The target is a HAMP domain-containing sensor histidine kinase from a Bacteroides species, and the chain shown may be only one domain of it. Sensor histidine kinases help bacteria turn a signal into a change in protein phosphorylation.

Target sequence: VHRGLDIIRTQGERLMEFTESFRHLSYLPPPDKRLFSLSGLLENLYELLQGDMQVRAISFSIRSAPSSIFLLGDENQFSQVLLNLLKNAMQALEGRAQGSIRVSLQQTTDRILIEIANNGPAILPEMQEKIFVPFFTTKTEGSGIGLSLCRQILRLHKGHLFVKESSSEQTVFCIELPLEEYGSEERANVP

The binder is a 65-residue minibinder, and the rounds begin from this version.

Starting binder sequence: MTFEEYMDERYEAYGSSDSKEFKKAFKNAKKFYREYVKIFKAEGSSSTFEIFKKYLEMMIEEFKR

Modelled complex:
């Protein structure tokens, strides 16, 4: 009885995620670009996920250089990207005793780099591009849409998402964005 | 062309080079669309089916490499 109810609830949750993923693929609007704190967004996402990370014994850290980085973009769409990548990192650490997730934010003269590293199992080289292919998943219950949606959102922001490295020690997903998108006009309004 | 006819035709067109990974992804795509249609009791609006076909073709092209 309880197992039957758990299966039904899990199917309901999967269907909702499935529907939202498909809706986003079917109708991804142009980004509503505004200046927002990238560092602040990540801290908010950590607050959302920290309970789950504690239950799974996952250590988490964010490093930023400079300490405050602002991004011209659609904060809601970026929130979706970062949440998907963080959840993927947590899933890669399922069952691991000392899992860690490290986020690195860097701003250079011409770009912003966001790296999300986990110490889970390595992704085989031949799979490192395939995980971004729509409908590709090794999970029985996954839709295989999340990473392809992330690439679509980032493409609308002139960005790129790729596996920077994957080894027995860590896997690093990297987001690369041009800093030129900051436009001098938007910067003039920041005190 | 119906969803089932489209999927059968696309699978046959690619099939001589199908890998284990391709078969899983293709099956997952079929499951994905069938569940969507079932939830909304629609045969997939023409726009939804066209978007699905776009993403299926993206998947197929990646596996051709």
């Amino acid at each position: 009885v309880h197992r039957g109810l758990d299966i039904i609830r899990t199917q309901g949750e999967r269907l909702m995620e499935f529907t939202e993923s498909f809706r986003h693929l079917s109708y991804l609007p142009p980004p509503d670009k505004r200046l927002f704190s990238l560092s602040g967004l990540l801290e908010n996402l950590y607050e959302l996920l920290q309970g789950d990370m504690q239950v799974r014994a996952i250590s988490f850290s964010i490093r930023s250089a400079p300490s405050s980085i602002f991004l011209l973009g659609d904060e809601n769409q970026f929130s979706q990207v970062l949440l998907n990548l963080l959840k993927n990192a947590m899933q890669a650490l399922e069952g691991r005793a000392q899992g860690s997730i490290r986020v690195s934010l860097q701003q250079t003269t011409d770009r912003i780099l966001i790296e999300i590293a986990n110490n889970g199992p390595a992704i085989l080289p031949e799979m490192q591009e395939k995980i971004f292919v729509p409908f590709f998943t090794t999970k029985t219950e996954g839709s295989g849409i999340g990473l392809s949606l992330c690439r679509q959102i980032l493409r609308l922001h002139k960005g790129h998402l790729f596996v920077k490295e994957s080894s027995s020690e860590q896997t690093v997903f990297c987001i690369e964005l041009p800093l030129e998108e900051y436009g001098s006009e938007e910067r003039a309004n920041v005190p | 062309m119906t969803f089932e006819e489209y999927m059968d035709e696309r699978y046959e067109a690619y099939g001589s080079s199908d890998s284990k990974e391709f078969k899983k992804a293709f099956k997952n795509a079929k499951k994905f669309y069938r569940e969507y249609v079932k939830i909304f009791k629609a045969e997939g609006s023409s726009s939804t089916f066209e978007i699905f076909k776009k993403y299926l073709e993206m998947m197929i092209e990646e596996f051709k490499r």

Nothing here has been tested at the bench: the structures, and every effect on binding, are a model's predictions.

The site has two sides. One is a target helix offering L15, F18, T19, F22, L25 and S26, with R14 at its edge. The other is a loop carrying V133, P134, F135 and F136, flanked by target helix residues M127, K130 and Q152. It is a greasy, aromatic surface with polar and charged groups around it. The binder meets it with its second and third helices. On helix 2, F32 and Y36 sit against target F18 and F22, while N28 hydrogen-bonds to the backbone of target F135. On helix 3, F52, Y55, M59 and F63 line up along the loop.

## Round 1: position 33

The edit is Y to P at position 33. Grafting it onto the working design is predicted to loosen the grip on the target, so the starting binder stays in place. Y33 lies in helix 2 and has only a marginal contact with target F22, so little is lost at the interface itself. The likelier problem is the helix: proline fits poorly in the middle of one, and the model finds no placement for the variant that it trusts.

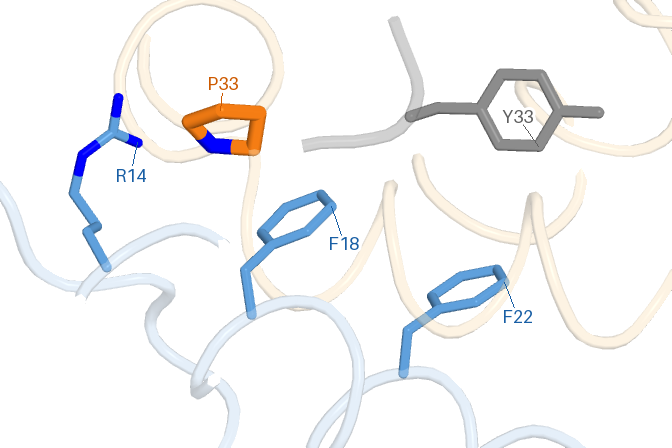
Close-up of Y33P laid onto the earlier design's pose, with the old side chain in gray, the new one in orange and target residues R14, F18 and F22 in blue. In every panel, a dashed line is a polar contact in that particular model; the text counts only contacts that most of the models share.

## Round 2: positions 32, 36 and 63

Three edits arrive together: F to L at position 32, Y to M at position 36 and F to M at position 63. The predicted call is worse, and the working design is unchanged. F32 packs against target F18, F22, F135, S143 and I145, Y36 against F18 and F22, and F63, on helix 3, against K130 and V133. All three edits replace an aromatic ring with a flexible aliphatic chain, which probably costs contact with the target's own aromatics. The variant has no reliable pose, and the round can't say which edit matters most.

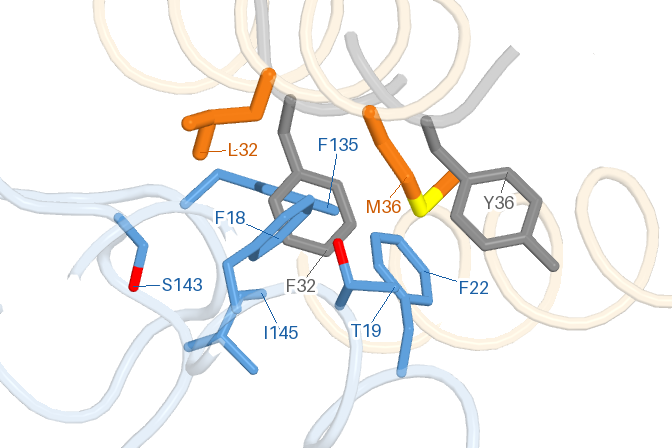
Close-up of F32L and Y36M, with target residues F18, T19, F22, F135, S143 and I145 drawn.

## Round 3: position 55

Here Y becomes A at position 55. Where this edit is made, the binder's predicted affinity slips, and Y55 is kept. This helix 3 residue packs on target L25, P134 and F135 and hydrogen-bonds to Q152, so it touches both sides of the site. Alanine is too small to fill that space and has no side-chain polar group to offer Q152, which plausibly accounts for the loss. This edit stands alone, so the loss belongs to position 55.

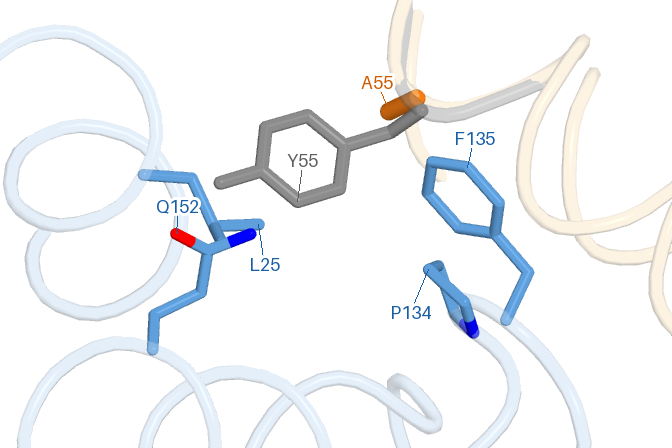
Close-up of Y55A laid onto the earlier design's pose, with target residues L25, P134, F135 and Q152 drawn.

## Round 4: position 25

The edit is A to T at position 25. On the working design it is predicted to improve the grip on the target, and it is carried forward. A25, on helix 2, packs only on target F136; T25 reaches both F135 and F136. Elsewhere, binder I51 picks up target L25 while M59 lets go of F135. The likely reason is size: threonine is a little larger than alanine and covers more of the aromatic pair.

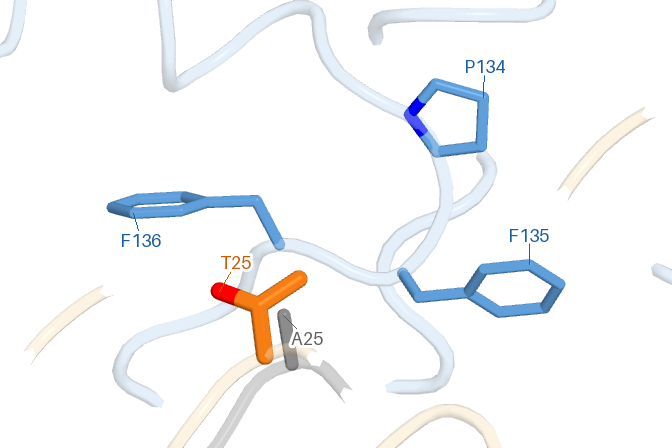
Close-up of A25T, with target residues P134, F135 and F136 drawn.

## Round 5: positions 39, 52, 59 and 63

Four edits come at once: I to A at position 39, F to D at position 52, M to F at position 59 and F to M at position 63. The predicted call is much worse, and none is kept. I39 packs on target L15 and F18, F52 on F135, M59 on V133, and F63 on K130 and V133. Putting a charged aspartate where a phenylalanine met target F135 is the most obvious mismatch, though the four effects can't be separated. The model is left without a dependable pose.

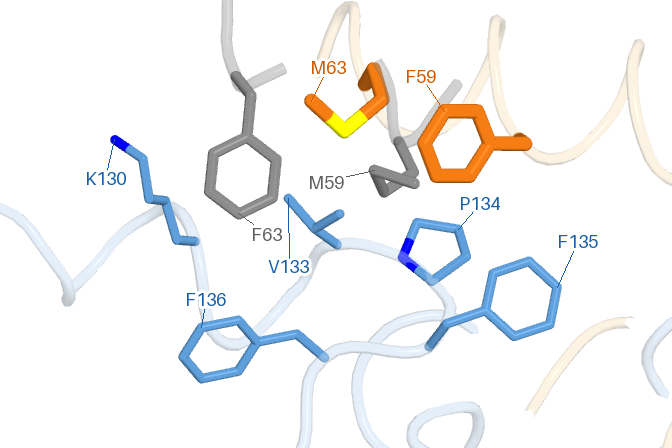
Close-up of F63M and M59F laid onto the earlier design's pose, with target residues K130, V133, P134, F135 and F136 drawn.

## Round 6: position 21

E becomes N at position 21. Where this edit is made, predicted affinity is preserved, and with no gain to bank, E21 stays. At the start of helix 2, E21 packs on target M127 and F136; N21 keeps F136 but drops M127, and binder I51 loses its contact with target L25. Asparagine is shorter and uncharged, so the smaller footprint makes sense. These contacts appear to count for little in the prediction.

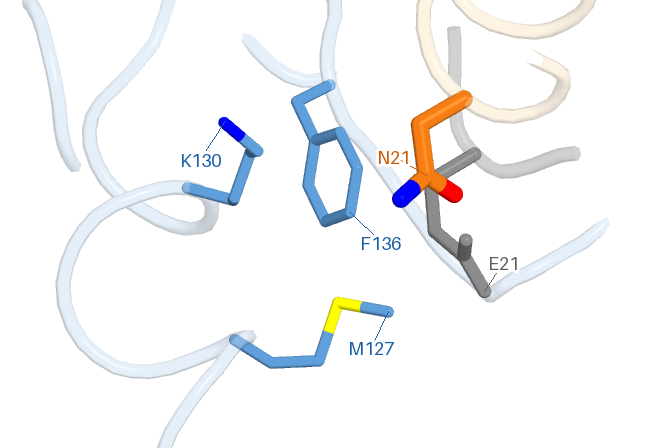
Close-up of E21N, with target residues M127, K130 and F136 drawn.

## Round 7: positions 28 and 63

The edits are N to S at position 28 and F to L at position 63. Together they are predicted to loosen the working design's hold on the target, and neither is adopted. The side chain of N28 hydrogen-bonds to the backbone of target F135 and S143, while F63 packs on K130 and V133. Serine is shorter than asparagine and may not reach the loop backbone as well. Leucine changes the other end of the interface at the same time, so the blame stays shared.

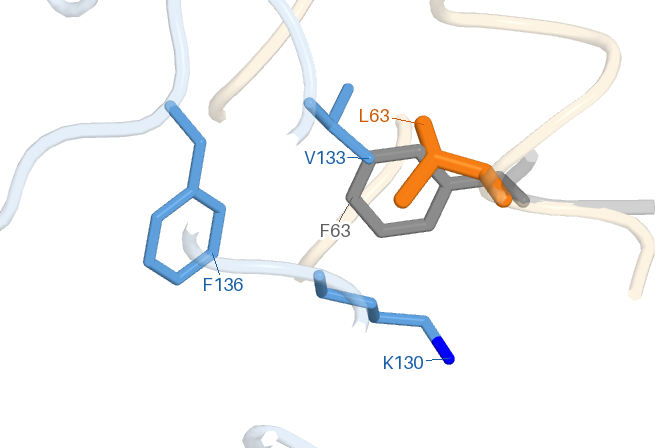
Close-up of F63L laid onto the earlier design's pose, with target residues K130, V133 and F136 drawn.

## Round 8: positions 52, 55 and 63

Three helix 3 edits are combined: F to L at position 52, Y to H at position 55 and F to A at position 63. The predicted call is far worse, and the working design stands. Before the change, F52 packs on target F135, Y55 covers L25, P134, F135 and Q152 with a hydrogen bond to Q152, and F63 rests on K130 and V133. All three replacements are smaller, so the likely cost is lost coverage along the whole helix. No trustworthy pose remains to show how it is shared out.

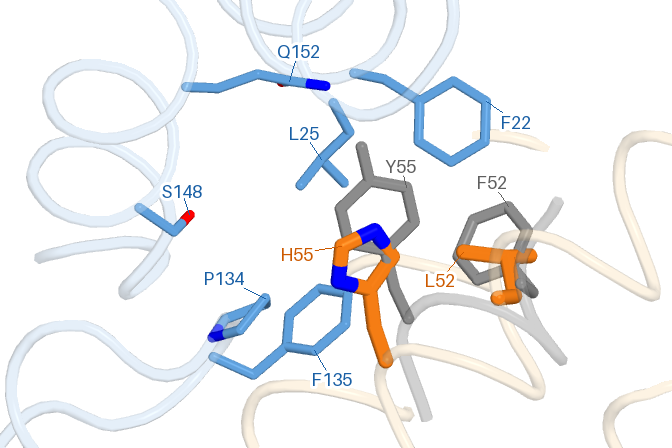
Close-up of Y55H and F52L, with target residues F22, L25, P134, F135, S148 and Q152 drawn.

## Round 9: positions 29, 35 and 63

This round makes A to I at position 29, E to I at position 35 and F to Y at position 63. Where these edits are made, predicted affinity drops sharply, and all three are dropped. A29 packs on target F135, E35 on F18, and F63 on K130 and V133. A29 is a small residue facing a large ring, so the bulk of isoleucine may crowd the helix away from the loop. That is only a suspicion, since the edits come as a set and the model can't place the result with confidence.

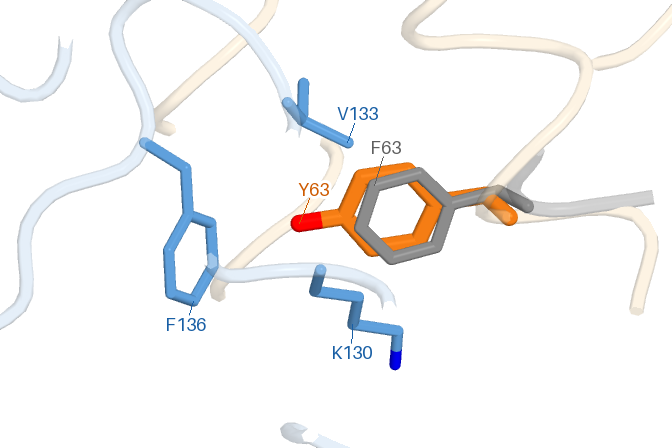
Close-up of F63Y, with target residues K130, V133 and F136 drawn.

## Round 10: positions 40, 55 and 62

The edits are F to T at position 40, Y to N at position 55 and E to I at position 62. Grafted onto the working design, they are predicted to weaken its grip, so it carries on unaltered. F40, in the loop after helix 2, packs on target T19; Y55 holds L25, P134, F135 and Q152; E62 packs on V133. Asparagine at 55 is polar but much shorter than tyrosine, which may leave that pocket underfilled. The other two edits could also contribute.

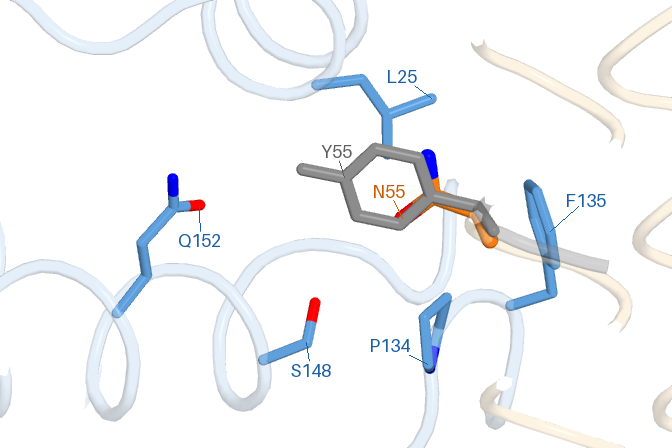
Close-up of Y55N, with target residues L25, P134, F135, S148 and Q152 drawn.

## Round 11: positions 35 and 40

Two edits are paired: E to Q at position 35 and F to H at position 40. The predicted call is better, and both enter the working design. E35 packs on target F18, whereas Q35 has just a slight contact with L15. F40 packs on T19; H40 packs on T19 and R23 and hydrogen-bonds to T19. Nearby, binder Y36 gains T19 and R23. Histidine's polar ring probably suits this mixed edge of the site better than phenylalanine does, but the pair isn't split, so Q35 may share the credit.

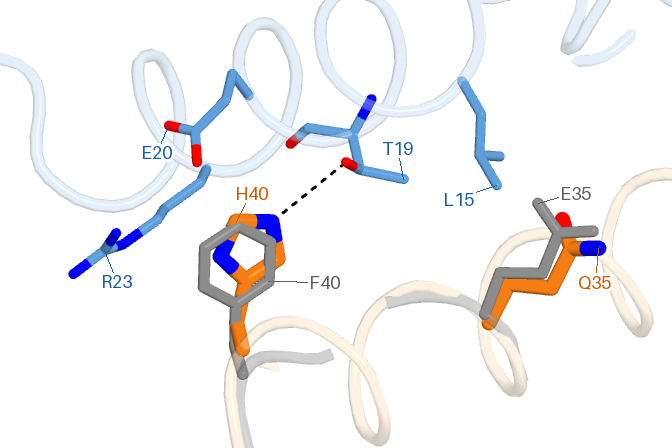
Close-up of F40H and E35Q, with the old binder laid onto the new pose and target residues L15, T19, E20 and R23 drawn.

## Round 12: position 32

F becomes M at position 32. Where this edit is made, predicted affinity climbs, and M32 is carried forward. F32 packs on target F18, F22, F135, S143 and I145; M32 keeps F18, F135 and S143 and gives up the other two. Fewer contacts with a better prediction is a result the contacts don't explain. It does show that an aromatic ring isn't required here, so the loss in round 2, where F32L was one of three edits, can't simply be pinned on losing this ring.

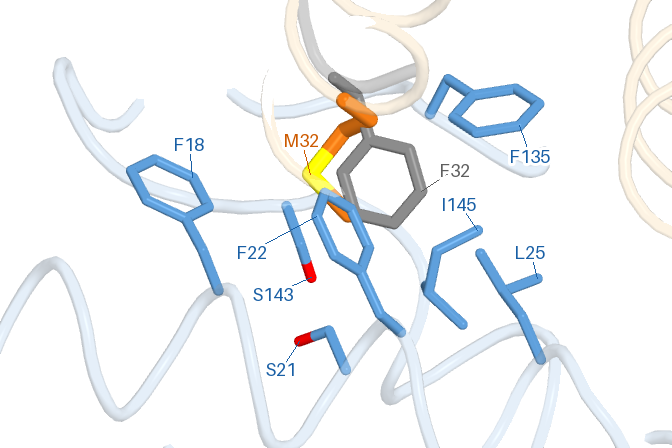
Close-up of F32M, with target residues F18, S21, F22, L25, F135, S143 and I145 drawn.

## Round 13: positions 21, 48, 55 and 58

Four edits go in together: E to D at position 21, T to I at position 48, Y to Q at position 55 and M to I at position 58. The set is predicted to tighten the grip on the target, and all four are kept. D21 adds a salt bridge to target K130 and packs on F136 as well. Q55 keeps L25 and F135, loses P134, and hydrogen-bonds to Q152. I58 holds P134 but not Q152, and position 48 has no steady target contact either way. Opposite charges at D21 and K130 offer a sensible partial reason, though no single edit can claim the gain.

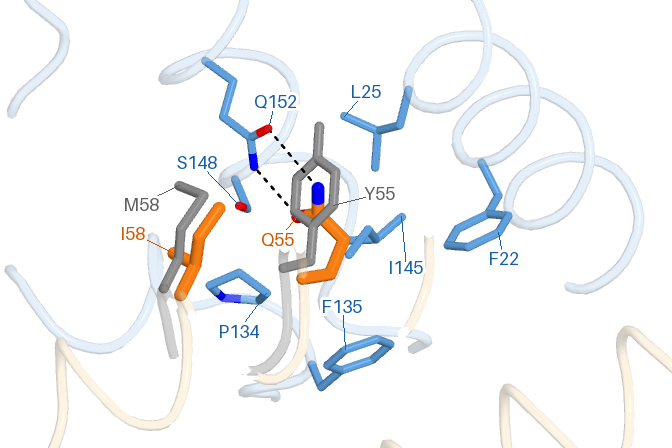
Close-up of Y55Q and M58I, with target residues F22, L25, P134, F135, I145, S148 and Q152 drawn.

## Round 14: position 33

The edit is Y to H at position 33. The predicted call is no difference, so the working design keeps Y33. Neither side chain has a lasting contact with the target, which fits the flat result. The one shift is elsewhere, where binder Q55 now also packs on target F22. Unlike the proline of round 1, histidine is compatible with a helix.

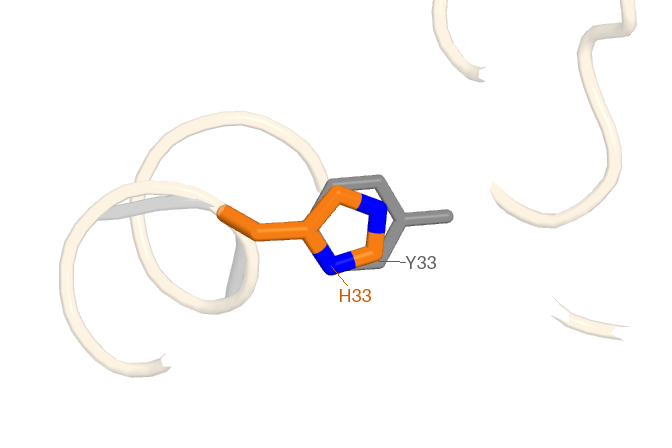
Close-up of Y33H, with no target residue close enough to be drawn.

## Round 15: position 36

Y becomes R at position 36. Where this edit is made, predicted affinity slips, and Y36 remains. The tyrosine packs on target F18, T19 and F22; the arginine keeps the two phenylalanines but loses T19, and neighboring Q35 loses L15. A charged, non-aromatic chain is probably a poorer partner for this aromatic patch than a tyrosine ring. As a single edit, it points to position 36 directly.

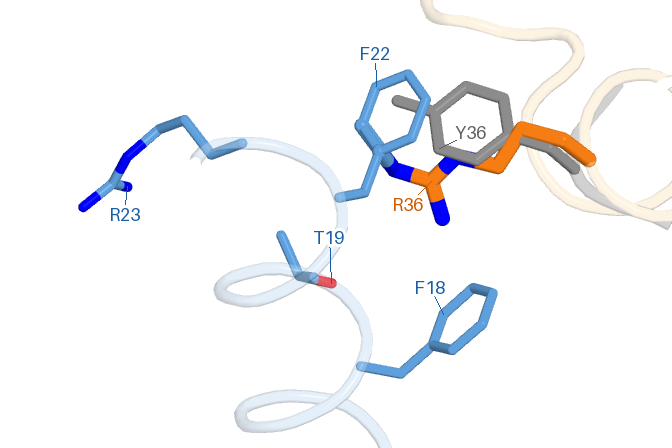
Close-up of Y36R, with target residues F18, T19, F22 and R23 drawn.

## Round 16: position 25

The edit is T to V at position 25. On the working design it is predicted to loosen the grip severely, and T25 stays. V25 still packs on target F135 and F136, and binder E62 even gains a salt bridge with R155. What goes is N28's hydrogen bond to the backbone of target G142. Valine is close to threonine in size but lacks its hydroxyl, so polarity seems to matter here, yet the listed contacts don't account for so large a drop.

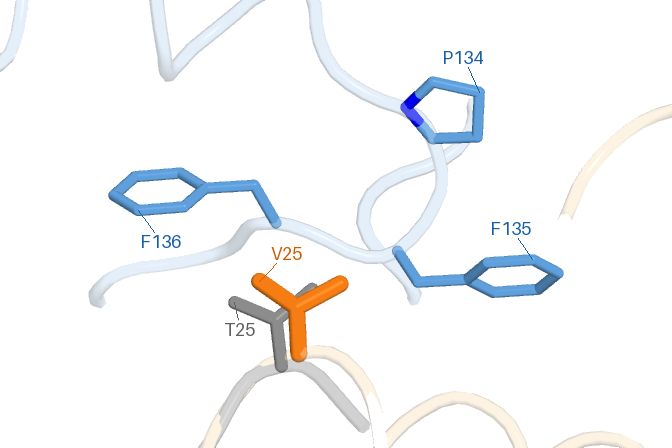
Close-up of T25V, with target residues P134, F135 and F136 drawn.

## Round 17: positions 33, 47 and 65

Three edits are joined: Y to H at position 33, S to R at position 47 and R to K at position 65. The predicted call is better, and all three are adopted. Positions 33 and 65 have no steady target contact before or after, and Y33H alone made no difference in round 14. S47 touches nothing on the target, while R47 packs on Y27 and hydrogen-bonds to it. Y36 and H40 also pack on R23, and E43 forms a salt bridge with it. Arginine's longer, polar side chain is the likeliest source of the gain, though R65K wasn't tested alone.

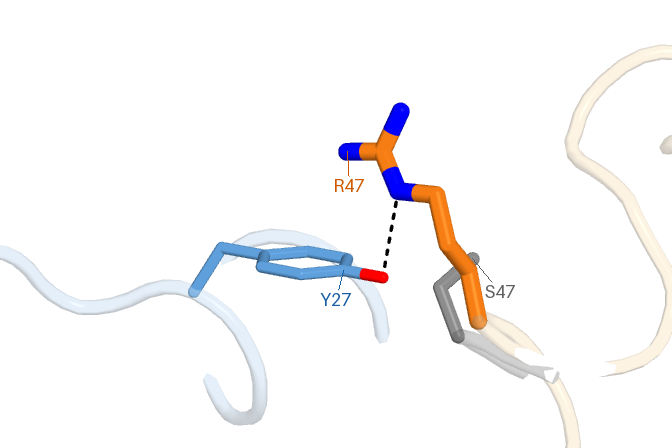
Close-up of S47R, with target residue Y27 drawn.

## The best design and what the target wants

The design from round 17 is the overall best, predicted to bind far better than the starting binder and differing from it at eleven positions.

Final binder sequence: MTFEEYMDERYEAYGSSDSKDFKKTFKNAKKMHRQYVKIHKAEGSSRIFEIFKKQLEIMIEEFKK

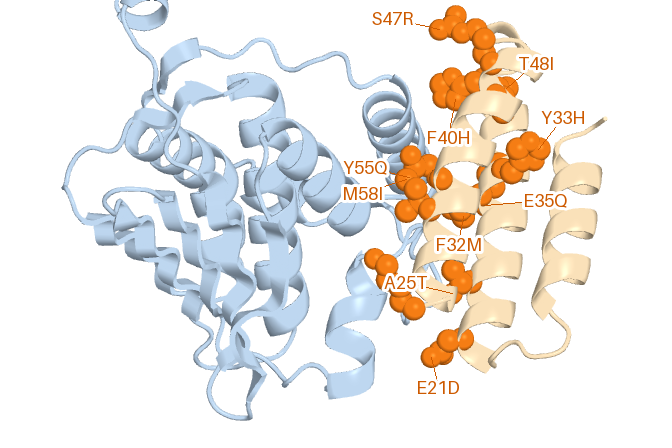
The whole final complex, with the target in pale blue, the binder in pale orange and the side chains that differ from the start as orange spheres.

For this target, the predictions favor a binder that covers the greasy surface between the target's F18/F22 helix and its V133–F136 loop, with polar groups at the edges.

On helix 2, position 36 wants an aromatic residue: tyrosine beats arginine in a direct test. Position 32 does well with methionine, which outranks phenylalanine. Position 25 wants threonine: alanine is predicted to be worse and valine much worse, so both size and polarity seem to count. N28, whose side chain bonds to the loop backbone, is worth keeping, though serine was tried only alongside another edit.

On helix 3, position 55 needs reach plus a polar group. Alanine fails alone, histidine and asparagine appear only in losing sets, and glutamine sits in a winning one. F52 and F63 are best left as phenylalanine, with the caution that their replacements were never tested alone.

At the rim, charge and polarity can help. An acidic residue at 21 can pair with target K130, though asparagine there did about as well as glutamate. Histidine at 40 and arginine at 47 reach T19, R23 and Y27, and both come from winning sets.

What to avoid is proline within helix 2, charge against the target's phenylalanines, and wholesale trimming of the large side chains on helix 3.